The target was the ferritin-like metal-binding protein YciE from Alphaproteobacteria: MNDLEALFKHFLRDIYYAEKQILKTLPKMARKADSDELKEAFEHHREETEEQIENLEKVFEQLGLKARGVTCEAIQGIIEEGKEIMEEAEDGDTRDAGMIAAAQAVEHYEITRYGTMIAWAKTLGYTDAVPLLEANLKQEYSADDKLTNLATSTLNREAA

The starting design was a 74-residue minibinder: QSEKDKELLEKEAAYLKSKFEEYAAKDPKYREEAEEIMARFMEYIDDEEKADKVYDEAYDALDRFEEELLEENQ

In silico complex, binder last:
């Protein structure tokens, strides 16, 4: 990669792959969750992830690129660690806590990538891509906030 | 819990069906495999472990369909 445009395109393909892996994983997480509130949070985020993928596809179209991802080793690792927690945690409250931790790692990976891509898109003059990426980033912050609230509520129930 | 899990599986079935129809509309050669996978998923809708295995197969097929279409479309 020899310039900022090439970096942006690489990150676009990388996050596109990551979103598709996340989309595949969220329904399994929803079924493995013990609390109904967490199940609903994961299913809602699956719907948001579909929208995020559509937004990324619009960005590909704006750049005249085919919507094709590249393997994101980072997201594969985060997802694999989350799967290990789901398999090893037999207690429902413990499993939910572990899944929230894994999901927040995913969200913060995405928050980091979208923030960087937005800054690069502005520098590169991709003004039509910026609002699409910002919409995705806003949803990731919202999803992360929901997960924090669920984690705090669970701790409050157990602290009594 | 079992009731909520079944509700979630039904939403997954609807999503998968919509995606498979999308690919079959682009190229009819995918229709037979898509219909076979969906029939098995629906057969197992009351057996979460079996449905989950077919779920994995469905996503693998969708990934393969997408990659094949990208290679064919220049």
């Amino acid at each position: 990669m020899n310039d900022l445009e090439a970096l942006f395109k690489h990150f676009l393909r990388d996050i596109y792959y990551a979103e598709k892996q996340i989309l595949k994983t969220l329904p399994k997480m929803a079924r493995k969750a013990d609390s109904d509130e967490l199940k609903e949070a994961f299913e809602h985020h699956r719907e948001e992830t579909e929208e995020q993928i559509e937004n990324l596809e619009k960005v590909f179209e704006q750049l005249g690129l085919k919507a094709r991802g590249v393997t994101c080793e980072a997201i594969q690792g985060i997802i694999e660690e989350g799967k290990e927690i789901m398999e090893e945690a037999e207690d429902g409250d413990t499993r939910d806590a572990g899944m929230i931790a894994a999901a927040q790692a995913v969200e913060h990976y995405e928050i980091t990538r979208y923030g960087t891509m937005i800054a690069w898109a502005k520098t590169l003059g991709y003004t039509d891509a910026v609002p699409l990426l910002e919409a995705n980033l806003k949803q990731e912050y919202s999803a992360d906030d929901k997960l924090t609230n669920l984690a705090t509520s669970t701790l409050n129930r157990e602290a009594a | 819990q079992s009731e909520k899990d079944k509700e979630l599986l039904e939403k997954e079935a609807a999503y998968l069906k919509s995606k498979f129809e999308e690919y079959a509309a682009k190229d009819p050669k995918y229709r037979e495999e898509a219909e076979e996978i969906m029939a098995r998923f629906m057969e197992y809708i009351d057996d979460e472990e079996k449905a989950d295995k077919v779920y994995d197969e469905a996503y693998d097929a969708l990934d393969r369909f997408e990659e094949e279409l990208l290679e064919e479309n220049q």

The site was a largely helical, highly charged surface of YciE. Target Lys20, Lys24, Lys28 and Arg31 formed a basic stripe beside the nonpolar Leu23, Pro27 and Ala30, and acidic residues of binder helix 3 faced this stripe. Binder helix 1 lay across target Arg31, Lys39, Glu40, Glu43 and Glu50, while the far end of helix 3 reached a target loop bearing Lys66 and Arg68. All structures and binding outcomes described here were computed, and none came from an experiment.

Trial 1 introduced D5N into helix 1 of the starting design, where Asp5 formed a salt bridge with target Lys39. The mutation was predicted to improve binding greatly, and the variant became the running best. Asn5 held on to target Lys39 through a hydrogen bond, while also resting against target Arg31 and hydrogen bonding to its backbone. An amide can donate hydrogen bonds as well as accept them, which probably let it link these parts of the target as a carboxylate could not.

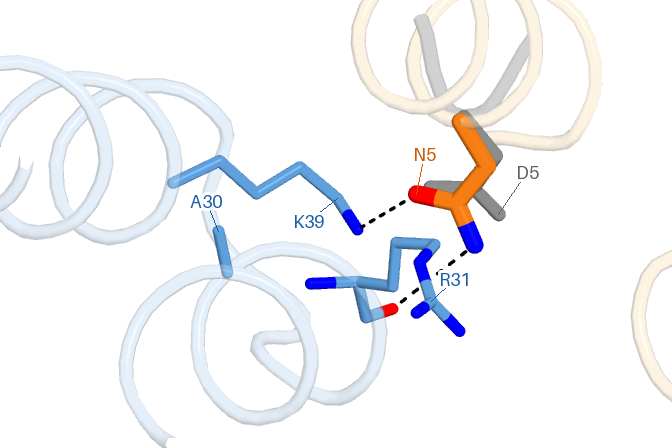
D5N is shown near target Ala30, Arg31 and Lys39, with the old side chain in gray, the new one in orange and target residues in blue. Here and below, any dashes link polar atoms that lie close in one sampled model; the text follows the consensus of the predictions, so the two can differ.

In trial 2, D63F was added to the Asn5 design, replacing a helix 3 aspartate that only grazed target Lys24. Binding was predicted to be strongly impaired. Phe63 settled against target Lys20 and Leu23, but contacts changed as far away as helix 1: binder Lys4 lost its salt bridge to target Glu40, and binder Glu12 switched from target Arg31 to Arg46. Accommodating the ring may have shifted the binder across the site.

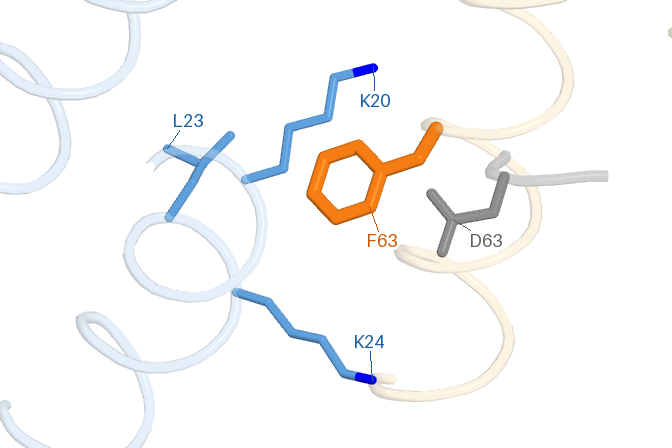
D63F is shown with target Lys20, Leu23 and Lys24.

Trial 3 tested D52E at a helix 3 position that formed salt bridges with target Lys28 and Arg31. This was predicted to impair binding. Glu52 kept the bridge to Arg31 but not to Lys28, and a new one between binder Asp63 and target Lys24 did not compensate. With the charge unchanged, the shorter aspartate apparently fitted better between its basic partners.

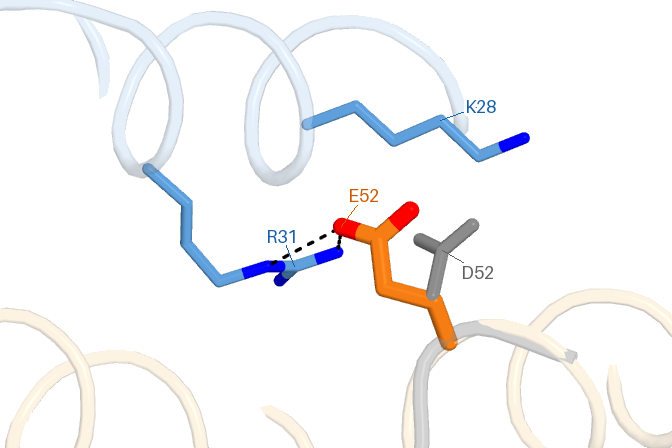
D52E is shown with target Lys28 and Arg31.

Binder Lys4, in helix 1, lay against target Lys39 and Glu40 and formed a salt bridge with the latter. Its mutation in trial 4, K4W, was predicted to impair binding. Trp4 contacted target Asp36, Lys39 and Glu40, but the bridge was gone, as was a hydrogen bond from binder Gln1 to the backbone of target Asp34. Aromatic bulk was probably a poor substitute for positive charge on this mostly acidic patch.

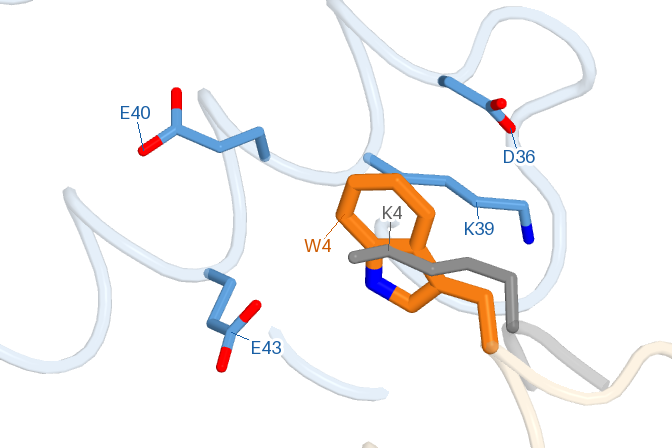
K4W is shown with target Asp36, Lys39, Glu40 and Glu43.

Trial 5 made E48A, shortening a helix 3 glutamate that leaned on target Arg31 and paired with its charge. The prediction was for impaired binding. Ala48 scarcely reached the arginine, so the lost contact and negative charge were the likely cause.

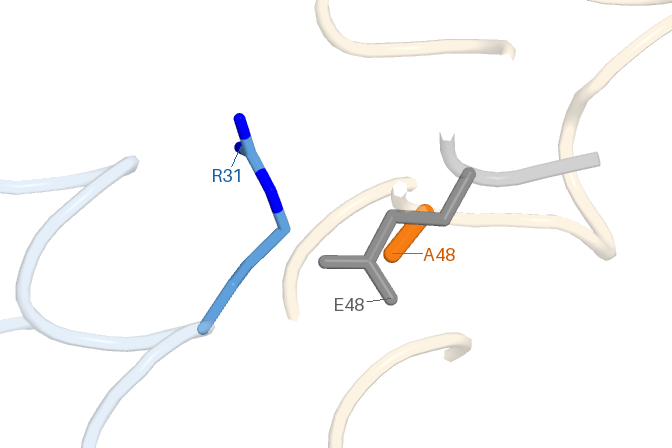
E48A is shown with target Arg31.

Trial 6 combined E67Q/L70I near the end of helix 3. Binder Glu67 had formed a salt bridge with target Arg68, and binder Leu70 had rested on target Lys66 and Arg68. Together the mutations were predicted to impair binding. Gln67 made no lasting target contact, and Ile70 retained only Lys66. Releasing target Arg68 plausibly explained the result, although the mutations' separate effects were unknown.

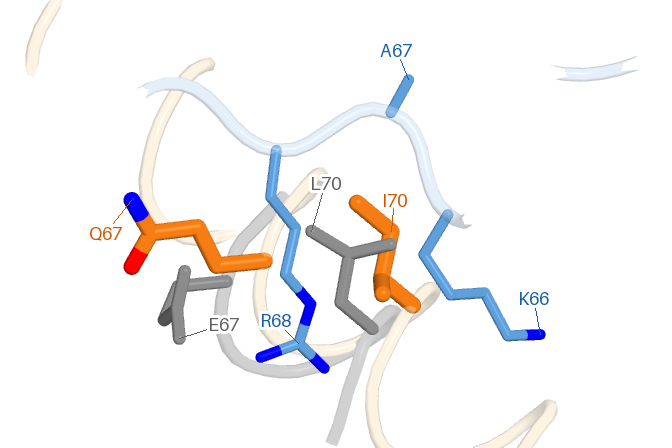
E67Q/L70I is shown with target Lys66, Ala67 and Arg68.

In trial 7, L9E/D56I altered a helix 1 leucine lying against target Arg31 and a helix 3 aspartate paired with target Lys28. The combination was predicted to impair binding severely. Glu9 still touched Arg31 but formed no salt bridge, and Ile56 gave up Lys28 for contact with target Lys24. Binder Leu8 and Glu48 also lost their hold on Arg31. Either the missing charge at position 56 or the disturbance around the arginine could have been responsible.

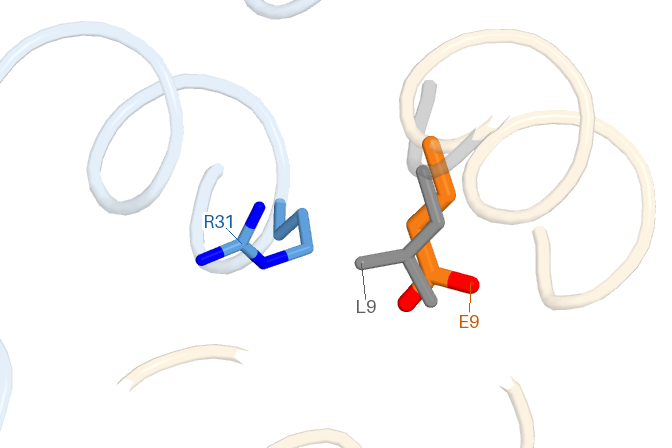
L9E is shown with target Arg31.

Trial 8 used K11G to remove a helix 1 side chain that rested on target Glu43. Predicted binding was essentially unchanged, and the mutation was not retained. Gly11 had no persistent target contact, while binder Gln1 gained a hydrogen bond to the backbone of target Ala33. The lysine's contact was perhaps minor, or its loss was offset.

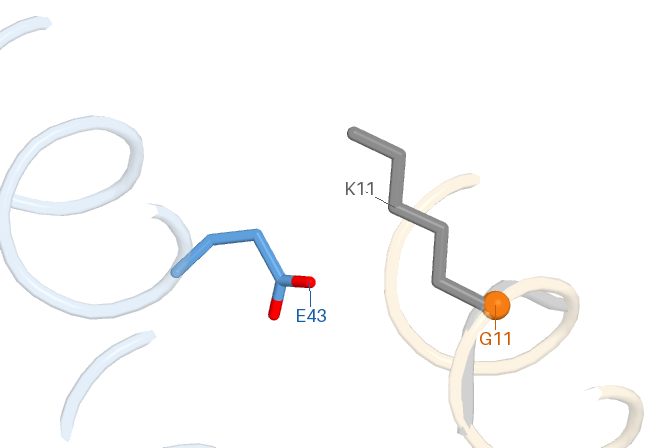
K11G is shown with target Glu43.

Trial 9 applied L9K alone to the binder leucine that lay against target Arg31. A large impairment of binding was predicted. Lys9 did not stay in contact with the target, and binder Asn5 lost its packing and backbone hydrogen bond with Arg31. As in trial 7, a charged residue at position 9 coincided with neighbours losing this arginine, suggesting that the nonpolar leucine helped organize the contacts around it.

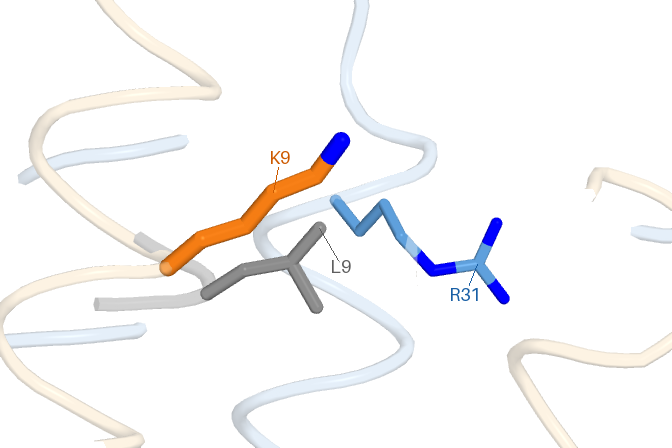
L9K is shown with target Arg31.

Trial 10 introduced K4H/N5A, replacing the binder lysine paired with target Glu40 and the asparagine bonded to target Arg31 and Lys39. The pair was predicted to impair binding greatly. His4 touched only Lys39, and Ala5 merely brushed Arg31. The salt bridge from binder Asp52 to target Lys28 also disappeared. The loss of polar anchors on helix 1 was a likely cause, but it could not be assigned to either mutation alone.

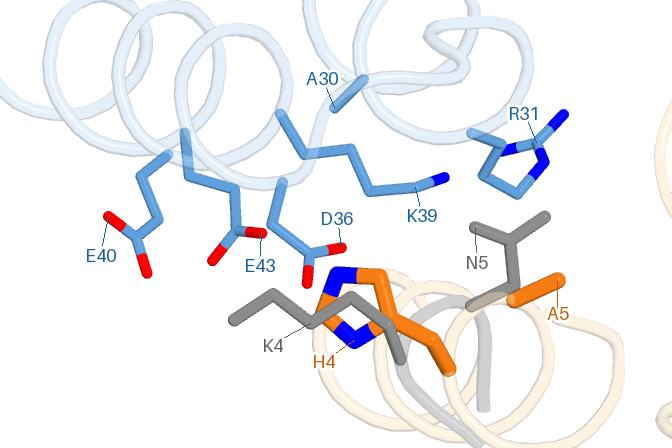
K4H/N5A is shown with target Ala30, Arg31, Asp36, Lys39, Glu40 and Glu43.

In trial 11, Q74A changed the binder's C-terminal residue, which made only glancing contact with target Lys66 and Arg68. It left predicted binding about the same and was not carried forward. Ala74 just reached Lys66, consistent with a terminus that contributed little.

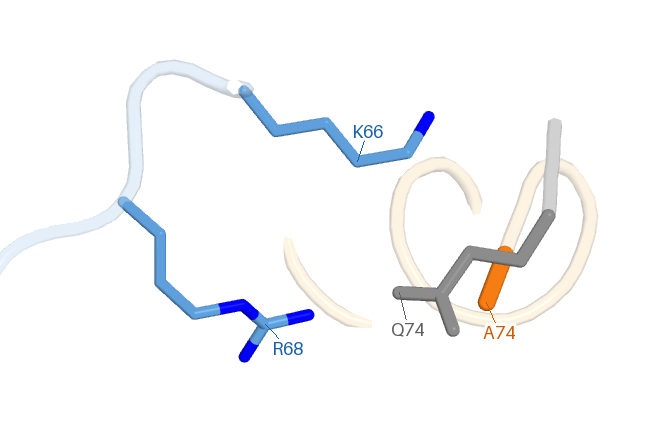
Q74A is shown with target Lys66 and Arg68.

Trial 12 tested L8R/D52Y. Binder Leu8, in helix 1, had nestled among target Ala30, Arg31, Lys39 and Glu43, while binder Asp52 had bridged target Lys28 and Arg31. Binding was predicted to be severely impaired. The variant could not be placed reliably on the target, so no new contacts could be read. Crowding a charged arginine into the leucine's niche and removing a well-placed carboxylate were each plausible causes.

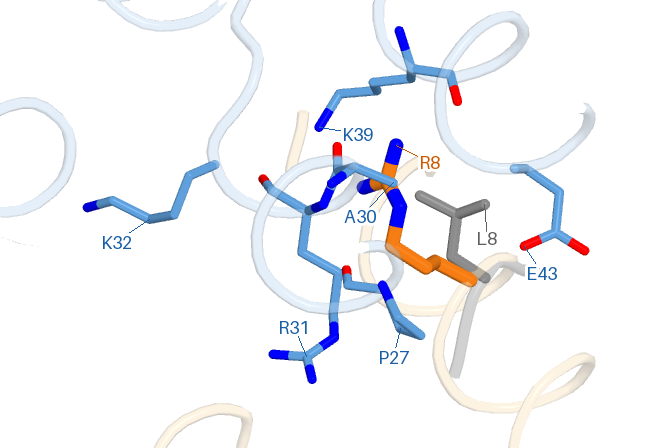
L8R is laid onto the earlier design's pose beside target Pro27, Ala30, Arg31, Lys32, Lys39 and Glu43.

Trial 13 made Y59M/F65M in helix 3, where Tyr59 lay against target Lys24 and Phe65 had no consistent target contact. These mutations were predicted to improve binding, and they joined D5N in the running best. Met59 still rested on Lys24, and Met65 remained out of steady contact. Binder Asp63 gained a salt bridge to Lys24, whereas binder Glu48 lost its bridge to target Arg31 and binder Gln1 its hydrogen bond to target Asp34. The flexible methionines may have let helix 3 settle more favorably, but the contacts did not fully explain the gain, and neither mutation was tested alone.

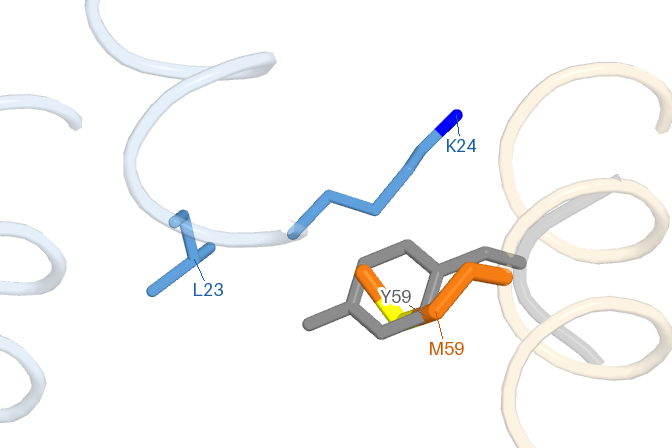
Y59M is shown with target Leu23 and Lys24.

Trial 14 placed D63F in this new running best, in which binder Asp63 was paired with target Lys24. The mutation was predicted to impair binding. Phe63 again met target Lys20 and Leu23, while binder Tyr15 lost Leu23 and binder Tyr55 lost its hydrogen bond to the Lys24 backbone. Because phenylalanine had also fared badly in trial 2, with no salt bridge at this position to lose, the ring itself probably displaced useful contacts.

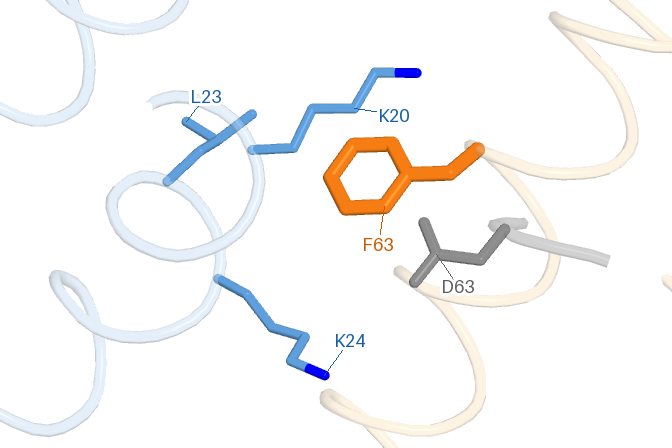
D63F is shown beside target Lys20, Leu23 and Lys24.

Trial 15 combined D52E/D63F, replacing the binder aspartate paired with target Lys28 and Arg31 and the one paired with target Lys24. Impaired binding was predicted. Glu52 touched Lys28 but formed a salt bridge only with Arg31, and Phe63 lay on target Lys20. Binder Tyr55 lost its hydrogen bond to the Lys24 backbone and its contact with Lys28. Each mutation had been unfavorable alone, and the same drawbacks seemed to persist together.

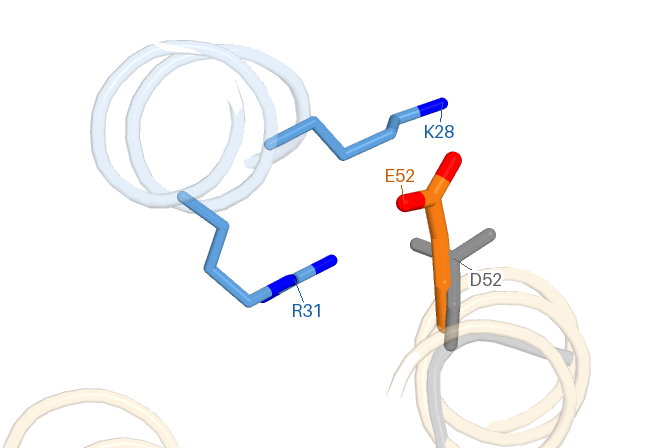
D52E is shown beside target Lys28 and Arg31.

In trial 16, E66T replaced a helix 3 glutamate that hydrogen bonded to target Tyr16 and paired with target Lys20, but also sat near the like-charged target Glu57. The change was predicted to impair binding. Thr66 hardly reached Lys20, and binder Tyr15 and Tyr55 lost some of their contacts. The glutamate's reach and polar bonds apparently outweighed any repulsion from Glu57.

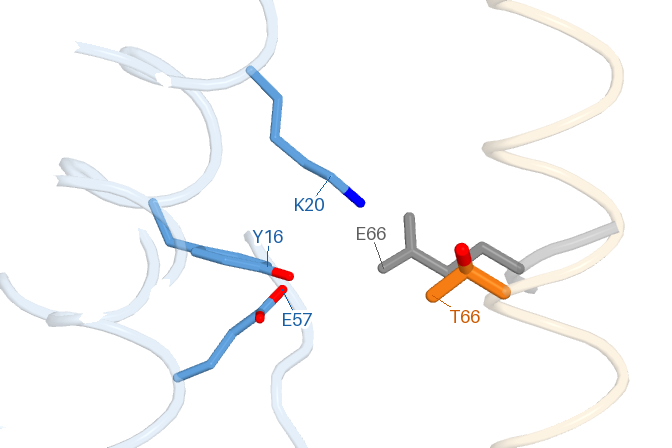
E66T is shown with target Tyr16, Lys20 and Glu57.

Trial 17 introduced K4R/E67Q at opposite ends of the interface, where binder Lys4 paired with target Glu40 and binder Glu67 with target Arg68. This was predicted to impair binding strongly. Arg4 formed salt bridges with target Asp36 and Glu43 instead, and Gln67 only skimmed target Ala67 and Arg68. Binder Leu8, Lys11 and Asp52 lost their respective interactions with target Lys39, Glu43 and Lys28. The arginine may have drawn helix 1 out of position as the loop contact loosened, though neither effect was isolated.

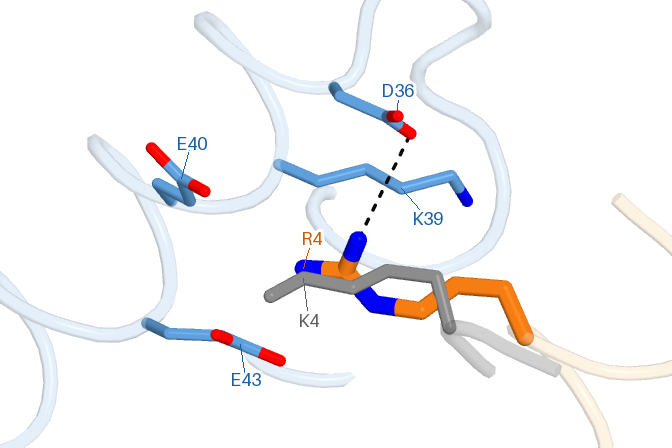
K4R is shown with target Asp36, Lys39, Glu40 and Glu43.

The best design overall was that of trial 13, carrying D5N/Y59M/F65M: QSEKNKELLEKEAAYLKSKFEEYAAKDPKYREEAEEIMARFMEYIDDEEKADKVYDEAMDALDRMEEELLEENQ

Its interface was modelled with confidence, and its mutations together were predicted to improve binding greatly over the starting design.

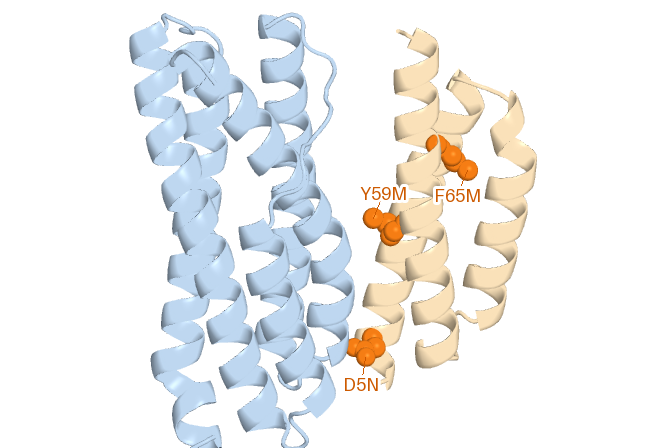
The whole final complex is shown with the target in pale blue, the binder in pale orange and the D5N/Y59M/F65M side chains as orange spheres.

Taken together, the predictions favored a binder that surrounded target Arg31 and matched the basic stripe with well-placed acids. On binder helix 1, this meant an asparagine at position 5 to bond with target Lys39 and the Arg31 backbone, a nonpolar leucine at 9 and probably at 8, and a lysine at 4 to pair with target Glu40. On helix 3, it meant a short aspartate at 52 between target Lys28 and Arg31, an aspartate at 63 near target Lys24, and glutamates at 48 and 66, the latter reaching target Tyr16 and Lys20. Support for binder Asp56, Glu67, Leu70, Met59 and Met65 came only from paired mutations. Binder Glu12, Tyr15, Tyr55 and Asp60 also lined the interface but were never varied, whereas positions 11 and 74 tolerated smaller residues.

The predictions disfavored aromatic bulk in place of charge at binder positions 4 and 63, a charged residue at 9, a longer acid at 52 and short neutral residues at 48 and 66. On this charged surface, new contacts were generally not predicted to pay for disrupting the existing polar network, and side-chain length mattered along with charge.